# Side-chain swaps in an antibody against a DUF1971 protein

A phenylalanine stood out in this binding site, its aromatic ring carried on a strand amid loops and a short helix. It belonged to our target, a DUF1971 domain-containing protein from Alphaproteobacteria, and facing it was an antibody Fv. Every structure and outcome we will consider was computed rather than measured.

Target sequence: MFDAATLPAALRADHSLKAGTWGLIQVLEGEVRLTYSDPHMTTVLKPGTPGRIGPQQVHFVEPLGPMKMRVEFYDRPPDG

Starting antibody: VH: EVQLVQSGAEVKKPGSSVKVSCKASGGSLSAAADSWVRQAPGQGLEWMGVIMWIYDITDYAQKFQGRVTITADESTSTAYMELSSLRSEDTAVYYCARIDLKTEDGAFPYWGQGTLVTVSS VL: NFMLTQPHSVSESPGKTVTISCTRSSGSITTKYVQWYQQRPGSAPTTVIYRNSNRASGVPDRFSGSIDSSSNSASLTISGLKTEDEADYYCQSNDDTSDYAVFGGGTKLTVL

In silico complex, binder last:
């Protein structure tokens, strides 16, 4: 669980998940901007609008104000 | 309760390197953030760096940049800190501190017992 | 970076209450959470307070943490002081724009 005060600075700059790991960003409160680097794409995450991260997919996140989010990690693609 | 067990005390010569390990007593903590903190004799706590395992991200204090390398072995739930080009002022107790990034309520550090590294001139 | 300033030492009698301050030098104390660690002589630190005011598991409710934004400070309060509370206490908060952990200089608590 992260809020704007606990979200690591490293996650606000380009980073990726290690090989074999998928991420699902769940926003519980507020809004978070997710940016992918290749292809470059930006989307706003909010409750009911999760963010999907593949292995080694370069991305970063930005809180758009007060928020709560968590990241779920999988060893296979979530949702099948 | 998770306990962190660190490798034993070491005596090193100036110019050499030391590698300290930190292992959780149970389970694999792939979503952990492991910080390394040192304490010189009679002094306070000094942050050295962190590794966030699932992201394979490391970050180091500017003072140690270029001399410190933090790594992890997820299969054994073990983090490592290597400090090179040792000097007498690097004599300290080195601690690991681990936070589980997934938990809502357990987001406070658990500390290892410490590893004394003595650099004799 | 900012600094966290603590008194070098405090002392008080058993059964009394002590408050240890932690003052942030620049920027707001409210931007990042404050943790408190206890370190007995010869031992590793242990977490007593995290996220400003939450007690870590197993910490007695006589330990409390608070934030005072007007003085730009955090406080650790120990009521019903016991001789086993004699230790060094460190506050810690993260830098605003990095993952760098800033520690206070530490406070030696003596229980007379």
């Amino acid at each position: 669980m992260f809020d704007a005060a606990t979200l690591p600075a490293a996650l606000r700059a380009d980073h990726s998940l290690k090989a074999g790991t998928w991420g699902l960003i769940q926003v519980l409160e507020g809004e978070v901007r997710l940016t992918y680097s290749d292809p470059h794409m930006t989307t706003v995450l909010k409750p009911g609008t999760p963010g999907r991260i593949g292995p080694q997919q370069v991305h970063f996140v930005e809180p758009l104000g007060p928020m709560k989010m968590r990241v779920e990690f999988y060893d296979r693609p979530p949702d099948g | 309760e998770v306990q962190l067990v660190q490798s034993g005390a070491e005596v090193k010569k100036p110019g050499s390197s030391v590698k300290v390990s930190c292992k959780a007593s149970g389970g694999s903590l792939s979503a952990a953030a492991d910080s390394w903190v040192r304490q010189a004799p009679g002094q306070g706590l000094e942050w050295m760096g962190v590794i966030m395992w699932i992201y394979d991200i490391t970050d180091y204090a500017q003072k140690f940049q270029g001399r410190v390398t933090i790594t992890a072995d997820e299969s054994t739930s073990t983090a490592y800190m290597e400090l090179s080009s040792l000097r007498s002022e690097d004599t300290a107790v080195y601690y690991c501190a681990r936070i589980d990034l997934k938990t809502e309520d357990g987001a406070f550090p658990y500390w290892g017992q410490g590893t004394l590294v003595t650099v004799s001139s | 970076n900012f600094m966290l300033t603590q008194p070098h030492s405090v002392s008080e009698s058993p059964g009394k209450t002590v408050t240890i301050s932690c003052t942030r030098s620049s920027g707001s104390i409210t931007t990042k959470y404050v943790q408190w660690y206890q370190q007995r002589p010869g031992s590793a630190p242990t977490t007593v307070i995290y996220r400003n005011s939450n007690r870590a598991s197993g910490v007695p409710d006589r330990f409390s943490g608070s934030i005072d934004s007007s003085s730009n400070s955090a406080s650790l309060t120990i009521s019903g002081l016991k001789t086993e509370d004699e230790a060094d206490y460190y506050c810690q908060s993260n830098d605003d724009t990095s993952d760098y952990a800033v520690f206070g200089g530490g406070t030696k608590l003596t229980v007379l």

That phenylalanine was target F73. Residues were numbered sequentially along each chain, without an antibody numbering scheme. Each design was built on the best one so far, which we will call the baseline, and was compared with it.

## Light-chain S98F

We begin with light-chain S98F, which was disfavored by the calculation. The serine, in CDR-L3, had only grazed A9 in the target's short helix. With phenylalanine there, the antibody could not be placed reliably on the target. Perhaps a bulky hydrophobic group fitted poorly beside the helix. The starting antibody remained the baseline.

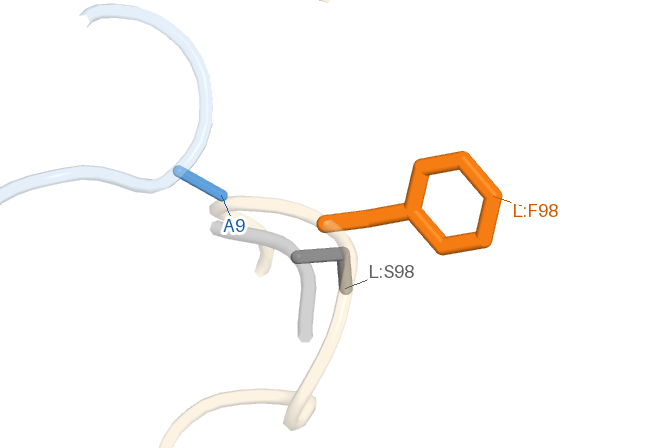
Light-chain S98F beside target A9, with the old side chain in gray, the new one in orange and the target's residues in blue. Each close-up shows one of several predicted models, with close polar atoms joined by dashes; the description keeps to bonds found in a majority of the models.

## Heavy-chain Y55S + light-chain D99W

Predicted affinity was far lower with heavy-chain Y55S + light-chain D99W. The CDR-H2 tyrosine had nestled against target L11, H15, L17 and F73. The CDR-L3 aspartate had rested on target P8 and A9 and hydrogen-bonded to the backbone of A9 and A10.

No dependable arrangement emerged for the variant. Serine gave up a broad aromatic surface, and tryptophan replaced a compact hydrogen-bond acceptor with a large ring. Either could have done the damage, and neither was kept.

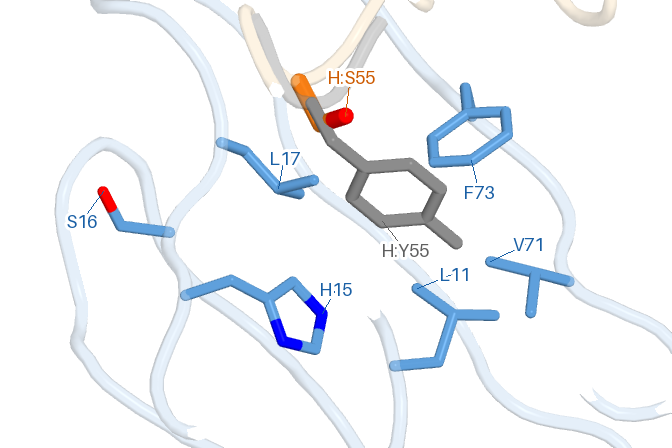
Heavy-chain Y55S among target L11, H15, L17 and F73.

## Heavy-chain S30R

Heavy-chain S30R was expected to enhance affinity. In CDR-H1, serine had made no lasting contact with the target, whereas arginine hydrogen-bonded to target T21. Its length presumably carried a polar group across a gap that serine could not span. Elsewhere, heavy-chain K102 gained a backbone-to-backbone hydrogen bond with target M1. This design became the baseline.

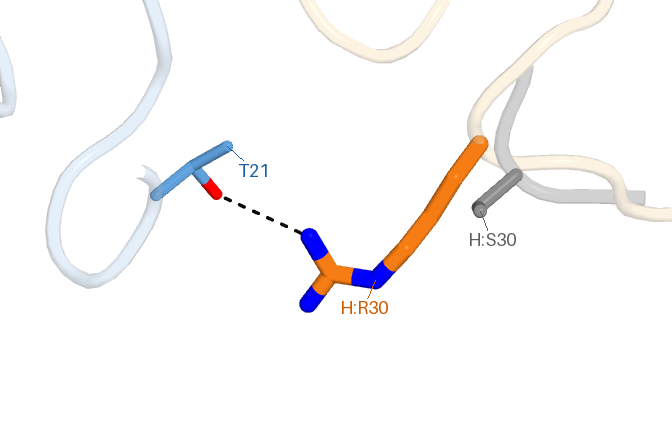
Heavy-chain S30R next to target T21.

## Heavy-chain D56I

The calculation strongly disfavored heavy-chain D56I. This CDR-H2 aspartate had leaned against target K18, and with isoleucine the complex had no convincing geometry. We might suspect the loss of a negative charge near a lysine, but the baseline showed no salt bridge between the two, so the contacts left the cause open. Aspartate stayed.

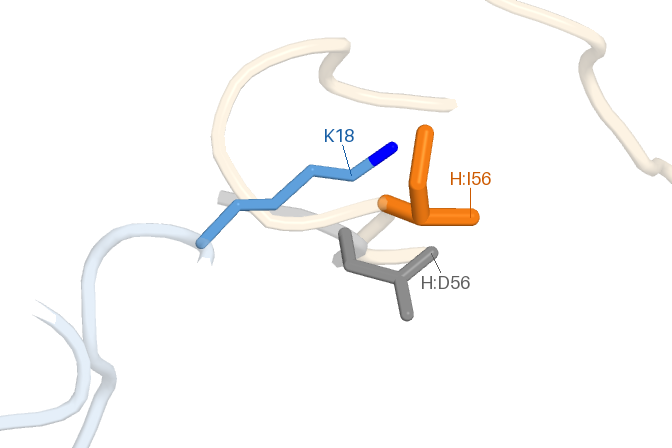
Heavy-chain D56I near target K18, with the variant laid onto the earlier design's pose.

## Heavy-chain I54F + light-chain D99S

Together, heavy-chain I54F + light-chain D99S were expected to reduce affinity sharply. The CDR-H2 isoleucine had fitted against target L17, T21 and F73, its backbone hydrogen-bonded to that of target K18. In the variant, the antibody sat differently: the phenylalanine met target P50, and the serine touched target M41 in place of the aspartate's contacts with target P8, A9 and A10.

Two anchoring points had been altered at once, so we cannot assign the move to either swap. The baseline held.

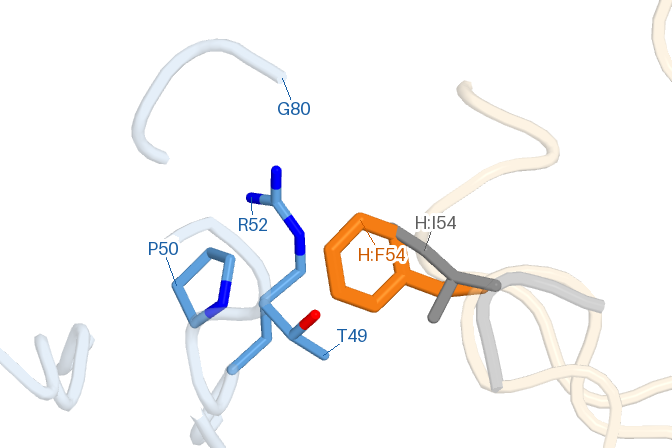
Heavy-chain I54F with target T49, P50, R52 and G80, with the old binder laid onto the new pose.

## Heavy-chain W53T + P109K

With heavy-chain W53T + P109K, predicted affinity was higher. Heavy-chain position 53, in CDR-H2, only brushed target K18 as either tryptophan or threonine. Position 109, in CDR-H3, had no consistent target contact before or after.

The visible gain lay elsewhere, in a hydrogen bond between the backbones of heavy-chain L101 and target M1. Removing a bulky ring or a rigid proline may have let the loops settle differently, although neither swap was tested alone. Both entered the baseline.

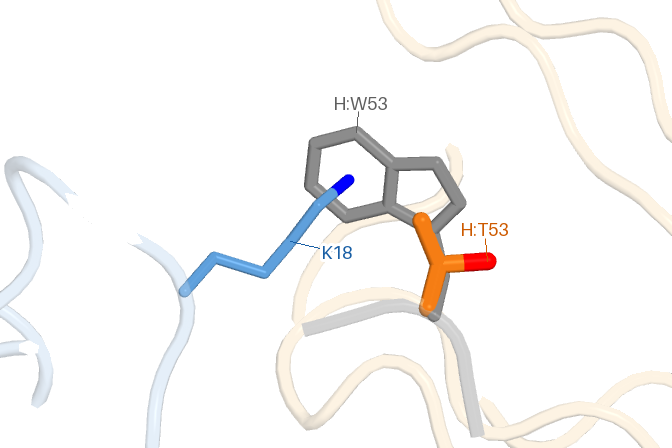
Heavy-chain W53T alongside target K18.

## Heavy-chain K102H

Heavy-chain K102H left predicted affinity about the same. Lysine and histidine each made only glancing contact with target M1, which suggested that this CDR-H3 side chain contributed little directly. The baseline kept its lysine.

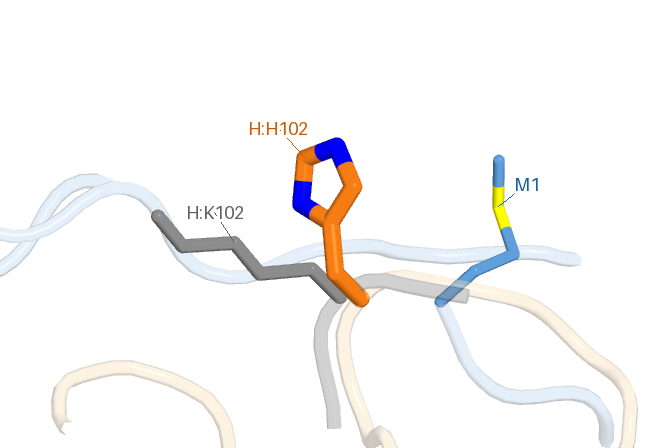
Heavy-chain K102H near target M1.

## Light-chain T31I + D99S

Light-chain T31I + D99S was heavily disfavored by the calculation. The CDR-L1 threonine had scarcely reached target A5, while the aspartate had held the backbone of target A9 and A10. The variant yielded no trustworthy placement. Losing the aspartate's hydrogen bonds seemed the likelier cause, but this pair could not separate the two effects. Both swaps were dropped.

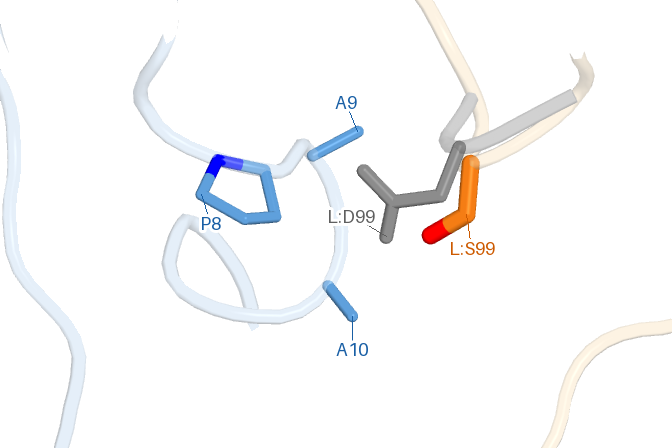
Light-chain D99S with target P8, A9 and A10.

## Light-chain D99N

For light-chain D99N alone, predicted affinity was far lower. Asparagine is nearly the same size as aspartate, yet the antibody no longer had a well-defined position on the target.

Consider where the aspartate had been bonding. Target A9 and A10 began a helix, and in a helix's first turn the backbone NH groups lack their usual partners. A negative carboxylate suits such a spot, and a neutral amide was probably a poor substitute. The baseline was unchanged.

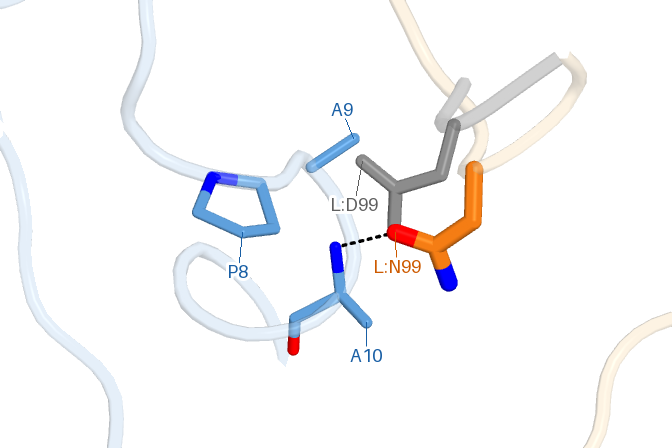
Light-chain D99N beside target P8, A9 and A10.

## Light-chain K32F

Light-chain K32F was expected to reduce affinity greatly. The CDR-L1 lysine had hydrogen-bonded to the backbone of target A5, while also lying near the positive charge of target R12. Phenylalanine removed that possible repulsion and lay against target A5, but the hydrogen bond was gone. The polar contact was apparently worth more than the relief from like charges, and lysine was retained.

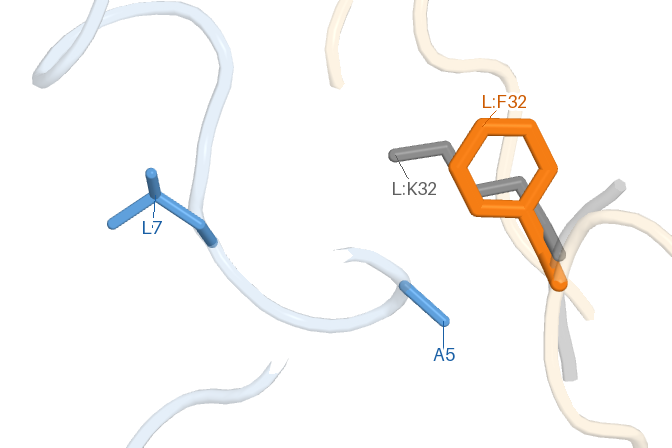
Light-chain K32F with target A5 and L7.

## Heavy-chain T103I

The calculation was essentially indifferent to heavy-chain T103I. Either residue at this CDR-H3 position just skimmed target M1, so the added hydrophobic surface seemed to find little to cover. Neighboring heavy-chain E104 came near target D3, another negative charge, with no evident net cost. The swap was not carried forward.

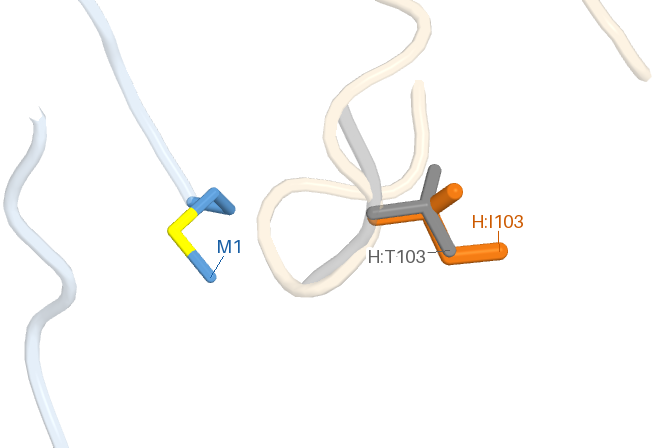
Heavy-chain T103I next to target M1.

## Light-chain D99V

Predicted affinity fell steeply with light-chain D99V. Where aspartate had sat against target P8 and A9 and bonded to the start of the helix, valine gave no reliable model of the complex. Its side chain cannot accept hydrogen bonds, and the result fitted our inference that this spot called for a carboxylate. Aspartate remained in the baseline.

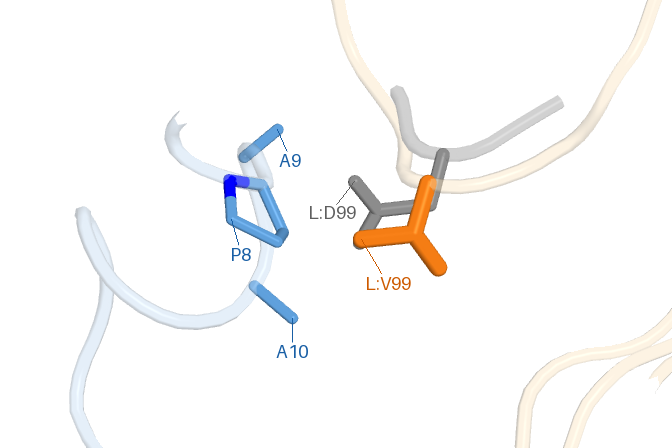
Light-chain D99V near target P8, A9 and A10.

## Light-chain K32F + S98M

The design with light-chain K32F + S98M was strongly disfavored by the calculation. Phenylalanine lost the lysine's hydrogen bond to target A5 and hardly touched that residue. Methionine reached target T6, whereas serine had grazed target A9. Meanwhile, light-chain D99 lost its packing against target A9, and heavy-chain R30 regained a hydrogen bond to target T21.

Because light-chain K32F had already fared badly alone, the methionine's share was unclear. Neither swap was adopted.

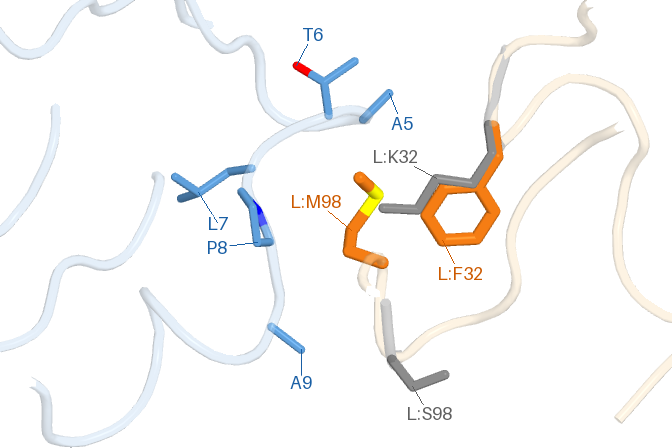
Light-chain K32F + S98M along target A5 through A9, with the old binder laid onto the new pose.

## Heavy-chain A31N

Heavy-chain A31N was favored by the calculation. The CDR-H1 alanine had made only marginal contact with target F73, and asparagine settled against it. A flat amide can lie against an aromatic ring while remaining comfortable in water, so the extra reach plausibly filled a small gap. This design became the baseline.

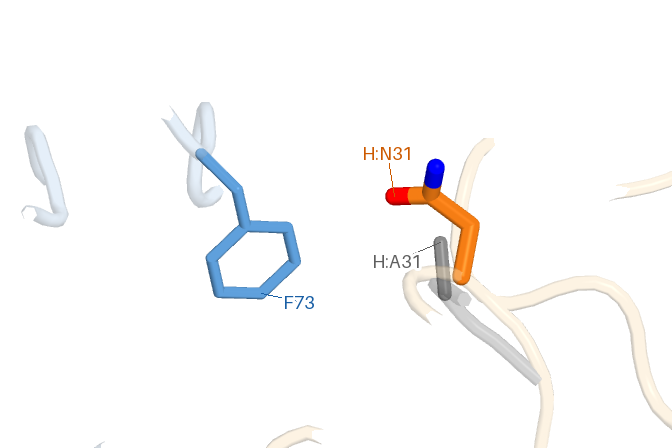
Heavy-chain A31N beside target F73.

## Light-chain S98L

Light-chain S98L gave much lower predicted affinity. Leucine, like serine, only brushed target A9, and heavy-chain R30 gained contact with target F73. These contacts did not explain so large a drop. Still, the designs with phenylalanine, methionine or leucine here had all lost ground, hinting that CDR-L3 preferred a small polar residue at this position. Serine stayed.

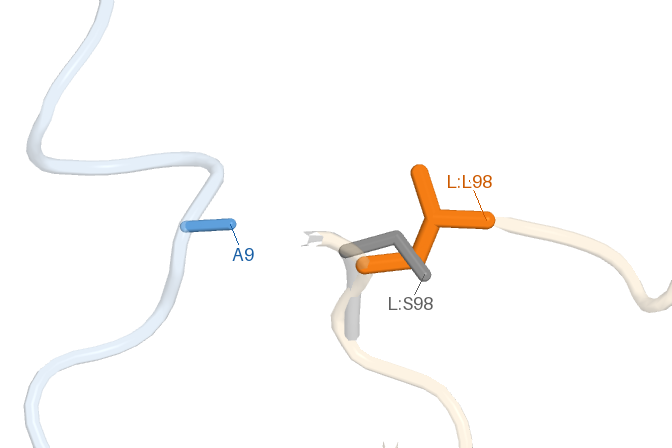
Light-chain S98L next to target A9.

## Heavy-chain D56V

Predicted affinity was little changed by heavy-chain D56V. Valine rested against target K18, as aspartate had. Around that lysine, heavy-chain T53 lost a backbone hydrogen bond, heavy-chain I54 gained packing and heavy-chain E74 gained a salt bridge. Heavy-chain R30 also met target F73.

These changes may have balanced out. The aspartate's charge was evidently dispensable, and why the slightly larger isoleucine had fared so much worse remained unexplained. The baseline stood.

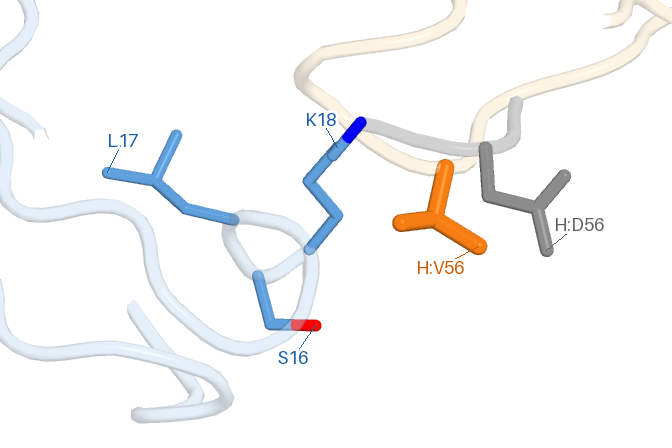
Heavy-chain D56V with target S16, L17 and K18.

## Heavy-chain S30R + A31N + W53T + P109K

The best design overall carried heavy-chain S30R + A31N + W53T + P109K and an unchanged light chain. Its predicted affinity was far higher than that of the starting antibody, although its interface was modelled with only moderate confidence.

Final antibody: VH: EVQLVQSGAEVKKPGSSVKVSCKASGGSLRNAADSWVRQAPGQGLEWMGVIMTIYDITDYAQKFQGRVTITADESTSTAYMELSSLRSEDTAVYYCARIDLKTEDGAFKYWGQGTLVTVSS VL: NFMLTQPHSVSESPGKTVTISCTRSSGSITTKYVQWYQQRPGSAPTTVIYRNSNRASGVPDRFSGSIDSSSNSASLTISGLKTEDEADYYCQSNDDTSDYAVFGGGTKLTVL

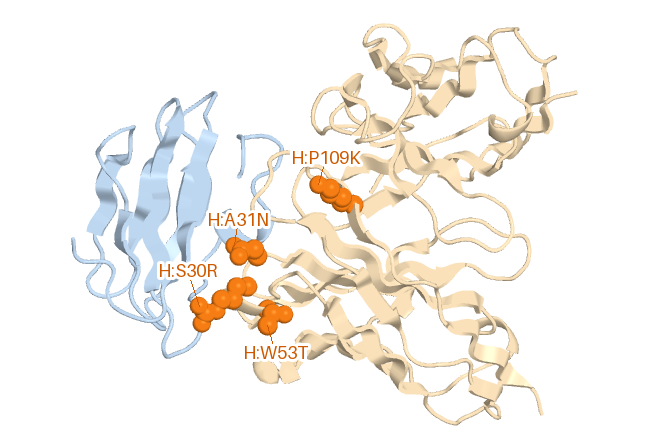
The whole final complex, with the target in pale blue, the binder in pale orange and the side chains that differ from the start as orange spheres.

So what did this target want from a binder? The predictions favored a hydrophobic CDR-H2, with aliphatic heavy-chain I54 against target T21 and F73, and aromatic heavy-chain Y55 against target L11, H15, L17 and F73. The case for these two rested on contacts and paired swaps. Nearby, longer polar side chains were favored: heavy-chain N31 on target F73, and heavy-chain R30, whose partner varied but which formed a salt bridge with target D75 in the final model. Heavy-chain T53 and K109 were favored as a pair, and backbone hydrogen bonds tied CDR-H2 to target K18 and CDR-H3 to target M1.

On the light chain, the predictions favored charged side chains that bonded to the target's backbone: a carboxylate at light-chain D99 for the start of the helix, and a donor at light-chain K32 for target A5. They argued against replacing that aspartate, even with asparagine, and against phenylalanine at light-chain 32, large hydrophobic residues at light-chain 98 and isoleucine at heavy-chain 56.